Scientist: The target is a bacterial YgjP-like metallopeptidase domain-containing protein: MLEYGKFKIECVKKRVKYLRLKITLTGDIKLITPLNATKFQIDSFIKSHIEWIEKTLLKIPKSDPNLVKFLGKSYKIKISNEFKFSGEYIFTPNLQTLNNYANETLKELINQYIAIYSPKIGKSINAIRIKNMTTRWGSCNSKKGYLNFSTQLIQRDKRFIEYVVLHELAHLIYPHHQKQFYDFILSLMPDFKDRLNL

The starting nanobody, numbered sequentially along its chain, is: QVQLQESGGGLVQPGGSLRLSCAASGSKFRASVIGWYRQVPGKERELVATINRHGYPYFADSARGRFTISRGNAKNTVYLQMNNLKPEDTAVYYCWSILWSDGLKHTWGQGTQVTVSS

Computed backbone of the complex, before any changes:
Amino acid sequence: MLEYGKFKIECVKKRVKYLRLKITLTGDIKLITPLNATKFQIDSFIKSHIEWIEKTLLKIPKSDPNLVKFLGKSYKIKISNEFKFSGEYIFTPNLQTLNNYANETLKELINQYIAIYSPKIGKSINAIRIKNMTTRWGSCNSKKGYLNFSTQLIQRDKRFIEYVVLHELAHLIYPHHQKQFYDFILSLMPDFKDRLNL
Amino acid sequence: QVQLQESGGGLVQPGGSLRLSCAASGSKFRASVIGWYRQVPGKERELVATINRHGYPYFADSARGRFTISRGNAKNTVYLQMNNLKPEDTAVYYCWSILWSDGLKHTWGQGTQVTVSS
Repeated sequence: MLEYGKFKIECVKKRVKYLRLKITLTGDIKLITPLNATKFQIDSFIKSHIEWIEKTLLKIPKSDPNLVKFLGKSYKIKISNEFKFSGEYIFTPNLQTLNNYANETLKELINQYIAIYSPKIGKSINAIRIKNMTTRWGSCNSKKGYLNFSTQLIQRDKRFIEYVVLHELAHLIYPHHQKQFYDFILSLMPDFKDRLNL
Repeated sequence: QVQLQESGGGLVQPGGSLRLSCAASGSKFRASVIGWYRQVPGKERELVATINRHGYPYFADSARGRFTISRGNAKNTVYLQMNNLKPEDTAVYYCWSILWSDGLKHTWGQGTQVTVSS
């Protein structure tokens, strides 16, 4: 763990050519380095990207440890024999019941959005997985037809989740982020830019 | 396999209401998404509304605000409540579902006619 002012950076050495900074969806900072990267190279790289780190972290909402986000809304948890949403509270017998409900809710929303958009994509989908992804909201292996989605998506507004699903589906056609990719997104979701901060 | 049967279509005056029903049956009813498409003769089918197993609805722009969609207590029946109907809502309405265990297999009902007289 490296410290640069108020920033704590996890350094992970791997068989890669270049240094790469990643910031997780919750604001954790990781540096991927070549096995032979020197301390000077690491220090210089981090220092040259401090402004990027600061701007990126500002986009991540501050978390309140006493609140749980569910579909873009924050709730307080009350332990109860009954599972329900009421006002600003989620009542649940335990956190496992809440987590199971959240995972099933996200699965059903993702399935719904895939069902809506997949006919417009026209490509085979061979697997849909929801897993704990820490640096991306989703991913697509376009050659194998695999779509992956982060369990953390349950924290975001439904319209943002819908965008992420369309985004990963569009990669089945355009495995890049060039103009054609975004033009395709716009043709199906003209307001997608309004959803990015939801 | 899932079988879908629609009912509730008919003739109604502009501004009127209709409630469509779709009964889903089969040896394994595991569809997480069920909904409605409609088709005007000479045009492609277009989405109207969907609902997932958790009861979250989705509406096409043409339906939002006027239509509601719900699942029955046993979750084997889906209802489309259509209010403030307009002549442009005249179409054949198809119940539709997707089975994820069968790799995005679409299942269609036989359709029910909705006619809004001008």

Colleague: All the structures and binding changes here are computed predictions, not measurements.

Scientist: What do S32N in the binder's CDR1 and N52F in its CDR2 do?

Colleague: The design ranks far worse, so the start remains the baseline. Binder Ser32 hydrogen-bonds to target Glu108 and Asn111, and binder Asn52 to target Gln112. Phenylalanine cannot make that last bond, but the mutant has no reliable placement to show which change matters.

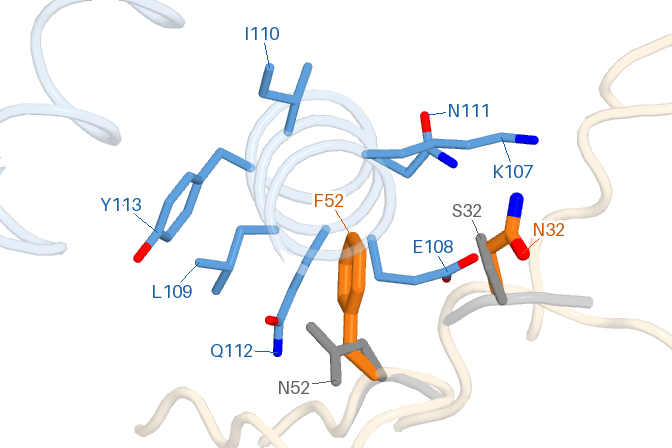
N52F and S32N are overlaid on the earlier pose near target Glu108, Asn111 and Gln112, with old side chains gray, new ones orange and target residues blue. The close-ups each come from a single predicted structure, whose polar contacts are dashed; a bond that most other predictions lack is treated as absent in the text.

Scientist: What about T50G and Y56E, both in CDR2?

Colleague: They are predicted to weaken binding greatly, leaving the complex uncertain. Glycine cannot keep binder Thr50's hydrogen bond to target Gln112. Binder Tyr56 lies against target Leu71, Thr105, Leu109 and Lys158, a partly hydrophobic patch that probably suits a ring better than a carboxylate.

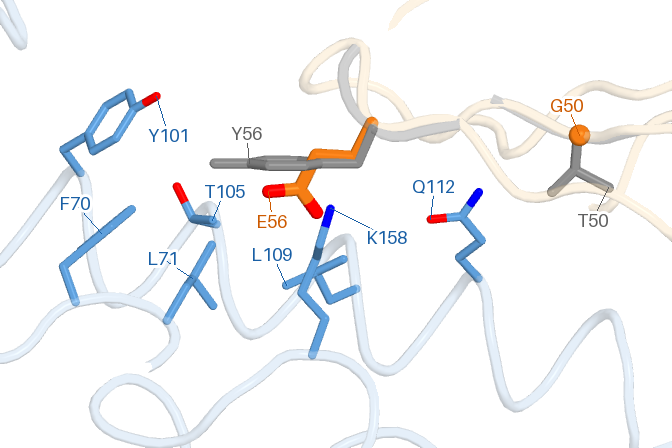
Y56E and T50G are overlaid on the earlier pose near target Leu71, Leu109 and Gln112.

Scientist: And Y56F, with I98Y in CDR3?

Colleague: This ranks better and becomes the baseline. Binder Phe56 keeps tyrosine's contacts, including the backbone hydrogen bond to target Gln112, so the hydroxyl seems dispensable. Binder Tyr98 touches target Ala115, as isoleucine does. Elsewhere, binder His106 gains contact with target Pro119, while binder Ser32 loses its hydrogen bonds. Neither mutation can take sole credit.

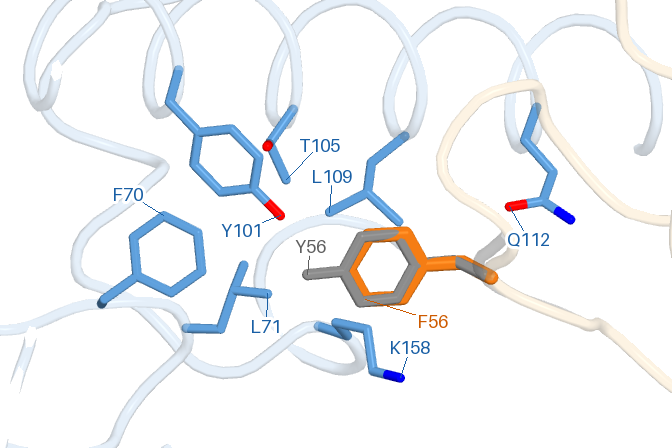
Y56F is shown with target Leu71, Thr105, Leu109 and Lys158.

Scientist: How do Y58L in CDR2 and W96Y in CDR3 fare?

Colleague: They rank far lower, with no dependable structure. In the baseline, binder Tyr58 rests on target Tyr113 and Ile116 and hydrogen-bonds to Glu162, while binder Trp96 covers target Ala115. Both replacements are smaller, and leucine has no hydroxyl, so packing and bonding may both suffer.

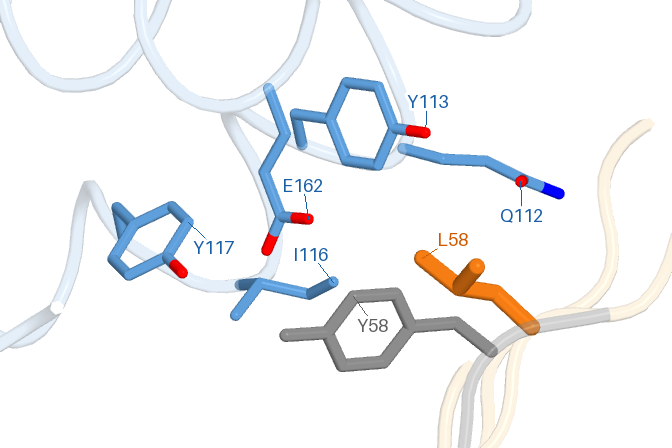
Y58L is shown with target Tyr113, Ile116 and Glu162.

Scientist: Suppose R53Y in CDR2 accompanies the reversal Y98I?

Colleague: Predicted binding is much weaker. Binder Arg53 forms a salt bridge with target Glu108, which tyrosine only grazes. Binder Ile98 still meets target Ala115, though some other contacts slip. The lost charge pair is a plausible cause, but it is not isolated.

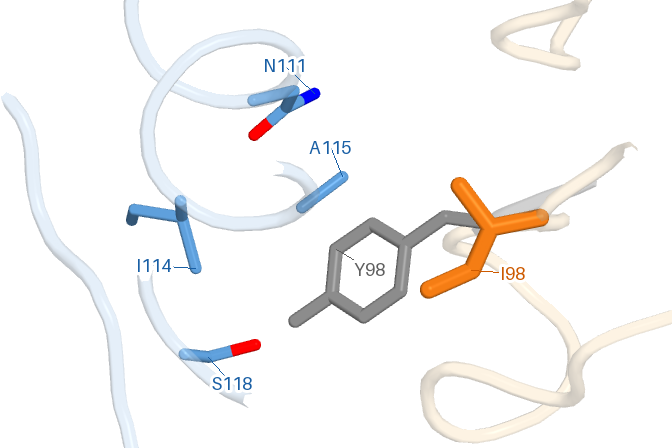
Y98I is shown with target Ile114, Ala115 and Ser118.

Scientist: What happens with P57G and Y58F in CDR2?

Colleague: The pair ranks far worse and cannot be placed reliably. Binder Pro57 only brushes target Gln112, but its rigid ring may steady the loop. Phenylalanine also lacks the hydroxyl that binder Tyr58 offers target Glu162. Either loss could matter.

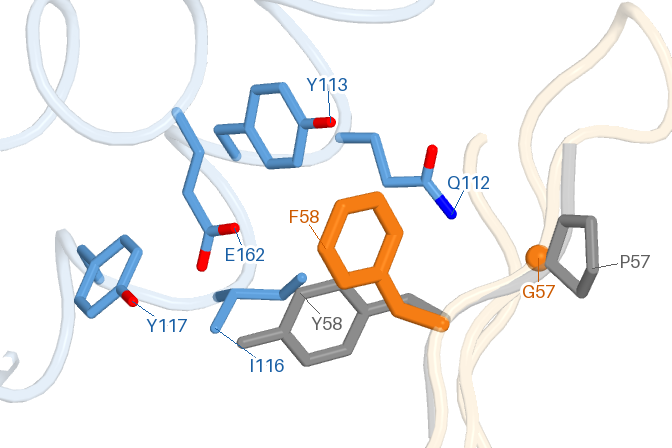
Y58F and P57G are overlaid on the earlier pose near target Gln112, Tyr113 and Glu162.

Scientist: And A31V in CDR1 with T50S?

Colleague: That design is predicted to bind far more weakly, and its geometry is unclear. Binder Ala31 has no lasting target contact. Serine could in principle keep the bond to target Gln112, so perhaps threonine's methyl group matters, or valine disturbs CDR1.

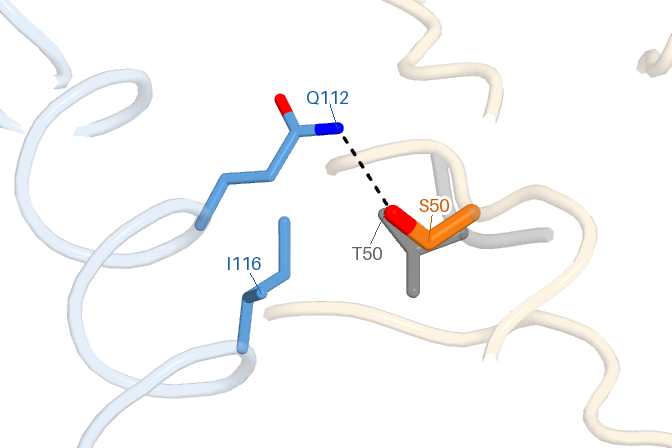
T50S is shown with target Gln112 and Ile116.

Scientist: What does K105S in CDR3 do alone?

Colleague: It ranks lower. Neither lysine nor serine at this binder position touches the target consistently, so the contacts do not explain the drop.

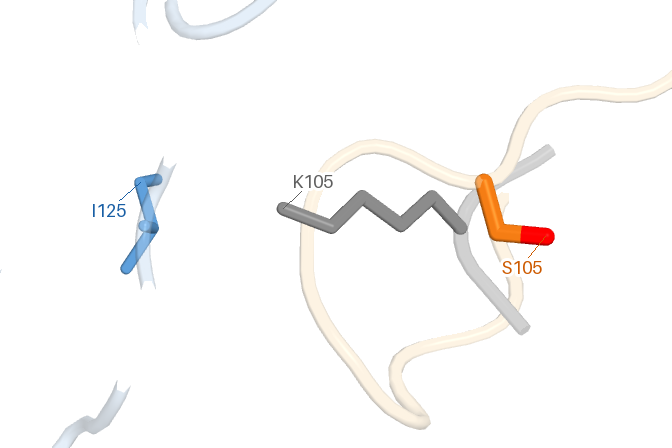
K105S is shown with target Ile125.

Scientist: How about A31Y with H106Y in CDR3?

Colleague: Together they are predicted to weaken binding. Binder position 31 still makes no regular contact. Binder Tyr106 keeps histidine's contact with target Pro119 and adds a hydrogen bond to the backbone of target Ala115, while binder Trp100 gains contacts too. These gains leave the decline unexplained.

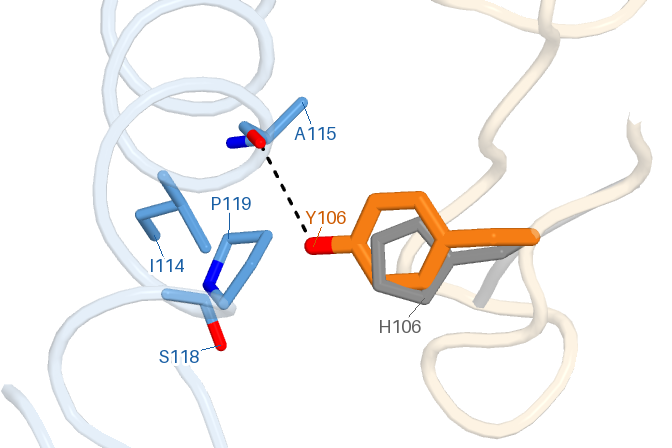
H106Y is shown with target Ala115 and Pro119.

Scientist: What about T50Y by itself?

Colleague: It ranks far worse, with no trustworthy bound arrangement. A large ring probably cannot fit where the binder's compact threonine hydrogen-bonds to target Gln112. Designs with glycine or serine there also fall, though each carries another mutation.

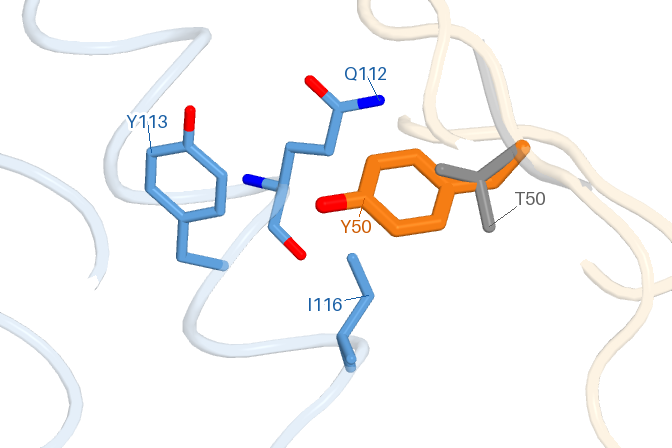
T50Y is overlaid on the earlier pose near target Gln112, Tyr113 and Ile116.

Scientist: And S32K?

Colleague: It is predicted to bind much more weakly. In the baseline, binder Ser32 scarcely reaches target Glu108, whereas lysine forms a salt bridge with it and leans on target Asn111. Those contacts do not account for the loss, although confining a long, charged side chain may cost more than the bridge returns.

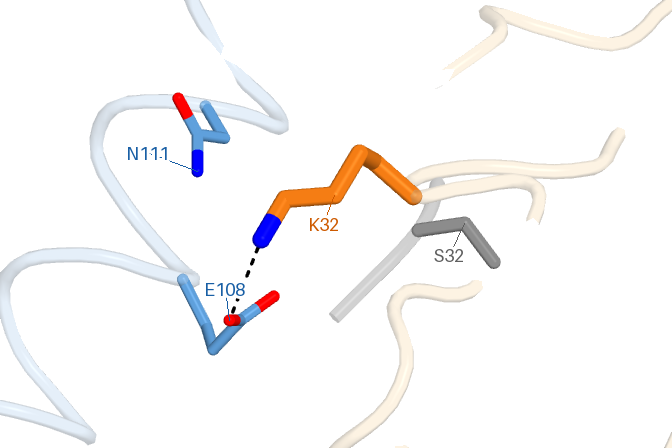
S32K is shown with target Glu108 and Asn111.

Scientist: What comes of N52A with Y98L?

Colleague: The design ranks far lower, and its placement is unresolved. Binder Asn52 hydrogen-bonds to target Gln112 and the backbone of Glu108, which alanine's side chain cannot do. Leucine also replaces the binder's ring over target Ala115, so the cost may be shared.

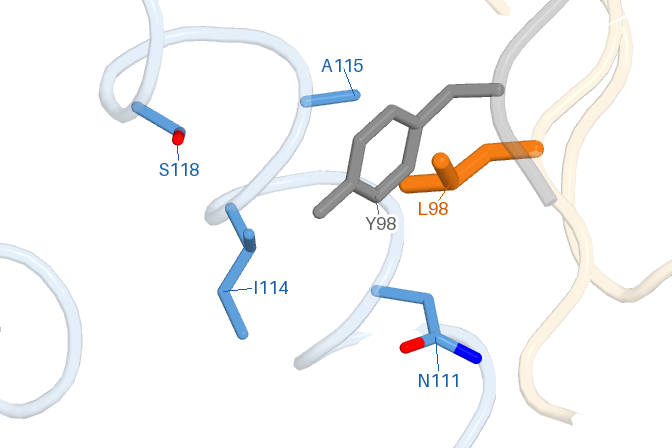
Y98L is shown with target Asn111, Ile114 and Ala115.

Scientist: How do I51N in CDR2 and W100T in CDR3 compare with the baseline?

Colleague: They rank worse. Binder position 51 hardly meets target Gln112 either way. Binder Trp100 lies on target Ile125 and Ile128, while threonine instead hydrogen-bonds to target Asn111. That may be a poor trade for hydrophobic packing, though CDR2 contacts also rearrange.

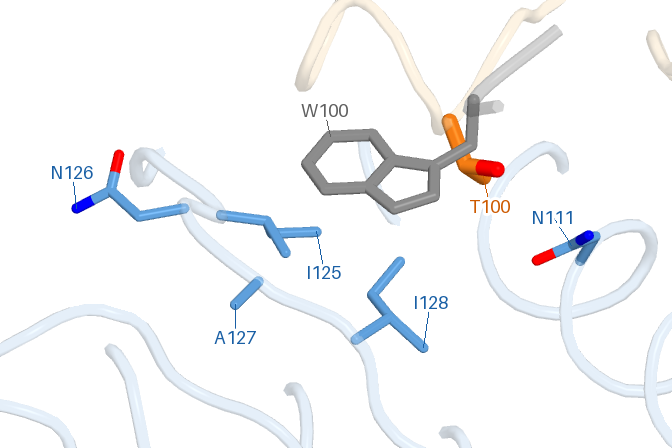
W100T is shown with target Asn111, Ile125 and Ile128.

Scientist: And R53I with Y98F?

Colleague: These are predicted to weaken binding sharply, with no clear complex. Isoleucine cannot replace binder Arg53's salt bridge to target Glu108, while phenylalanine retains a ring that could cover target Ala115. As with R53Y, I suspect the missing charge, but the accompanying mutation leaves doubt.

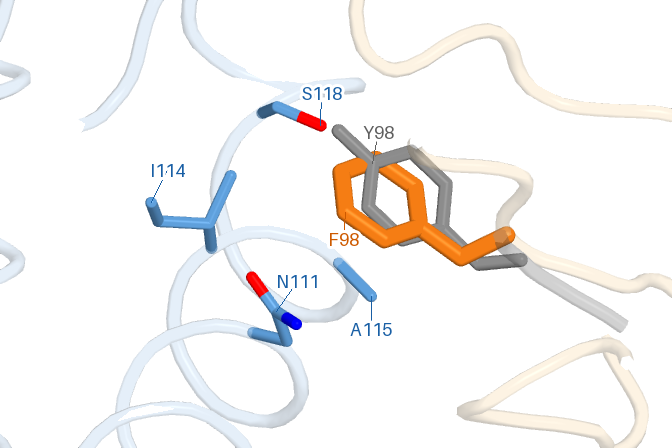
Y98F is shown with target Ala115 and Ser118.

Scientist: What about F29Y in CDR1 and H54L in CDR2?

Colleague: This design is predicted to bind far more tightly and becomes the baseline. Binder position 29 has no persistent contact before or after. Binder Leu54 keeps histidine's contacts with target Glu104, Thr105 and Glu108, but not Tyr101. Leucine may fit the nonpolar parts of those side chains better, though its contribution cannot be separated from F29Y's.

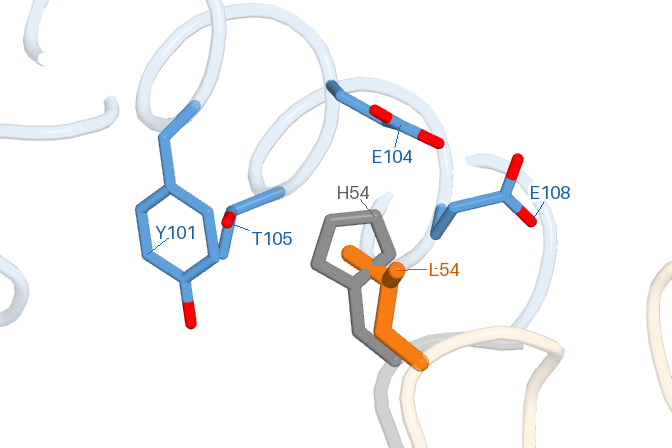
H54L is shown with target Tyr101, Glu104, Thr105 and Glu108.

Scientist: What does Y98L do on its own?

Colleague: It ranks lower. In this baseline, binder Tyr98 touches target Ile114 and Ala115, while leucine reaches only Ala115. The broader ring appears to cover this part of the helix better.

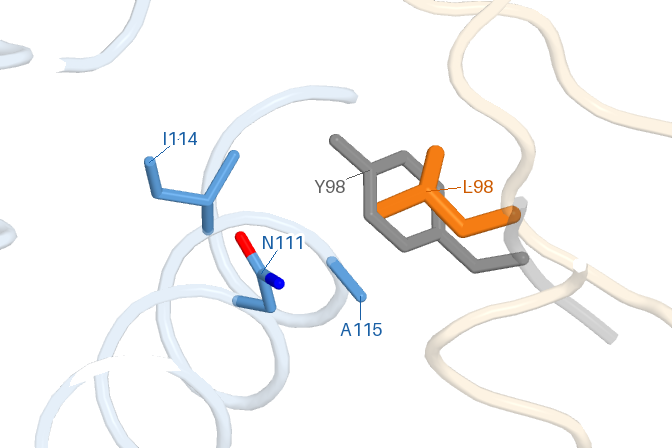
Y98L is shown with target Ile114 and Ala115.

Scientist: And H106E?

Colleague: It ranks higher and is carried forward. Binder Glu106 sits against target Pro119, as histidine does. Binder Tyr98 now hydrogen-bonds to target Ser118 and also reaches Pro119, while binder Phe56 and Leu104 lose touch with target Lys158 and Ile125, respectively. Glutamate forms no salt bridge here, so the benefit may be indirect, through the seating of CDR3.

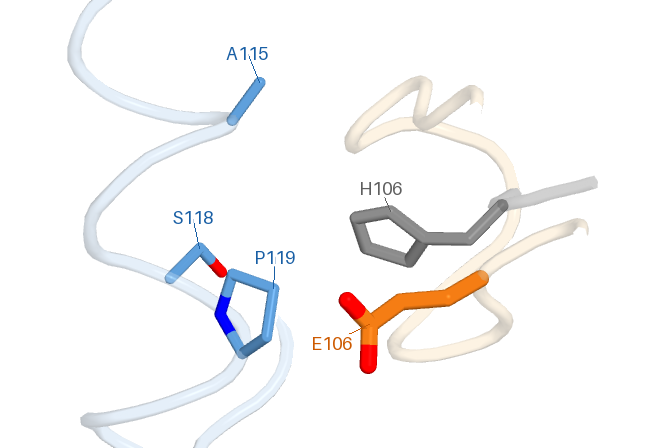
H106E is shown with target Ala115, Ser118 and Pro119.

Scientist: What happens with Y98T and L104G in CDR3?

Colleague: Predicted binding weakens, so the baseline stands. Binder Thr98 keeps target Ala115 but loses Ser118 and Pro119, and glycine gives up binder Leu104's contacts with the target loop at Gly122 and Lys123. Both side chains lose reach, and either could contribute.

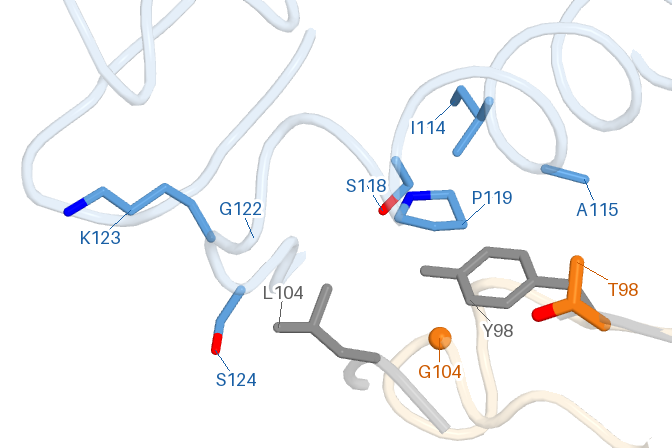
Y98T and L104G are shown with target Ala115, Ser118, Pro119, Gly122 and Lys123.

Scientist: Which design is best overall?

Colleague: The one carrying F29Y, H54L, Y56F, I98Y and H106E ranks far better than the start, with a confidently predicted interface: QVQLQESGGGLVQPGGSLRLSCAASGSKYRASVIGWYRQVPGKERELVATINRLGFPYFADSARGRFTISRGNAKNTVYLQMNNLKPEDTAVYYCWSYLWSDGLKETWGQGTQVTVSS

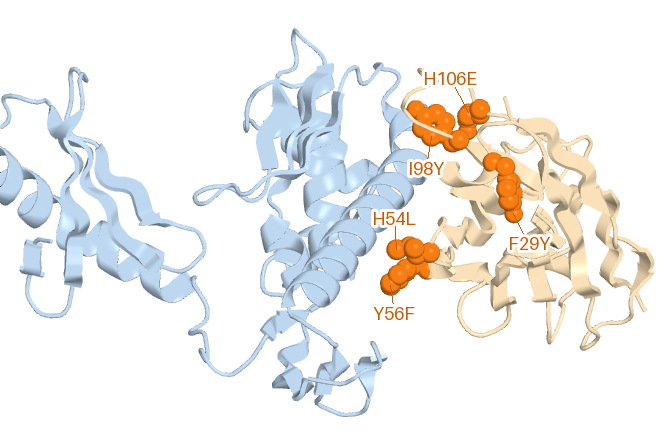
The final complex shows the target in pale blue and the binder in pale orange, with side chains changed from the start as orange spheres.

Scientist: So what does this target want from a binder?

Colleague: The predictions favor compact polar residues at binder positions 50 and 52, threonine and asparagine, to bond with target Gln112. They also favor binder Arg53 opposite target Glu104 and Glu108. Beside it, the binder's nonpolar Leu54 and Phe56 cover the target helix around Thr105, and binder Tyr58 supplies a ring for target Tyr113 and Ile116 and a hydroxyl for Glu162.

In CDR3, they favor large side chains: Trp96 and Tyr98 over target Ala115, Trp100 on target Ile125 and Ile128, and Leu104 against the target loop. Glutamate is preferred at binder position 106, and lysine at 105.

They disfavor bulk at binder position 50, lysine at 32 and smaller aliphatic residues at 98. Removing CDR2's polar contacts also looks costly, though that evidence comes mostly from paired mutations. An added hydrogen bond or salt bridge does not by itself ensure tighter predicted binding.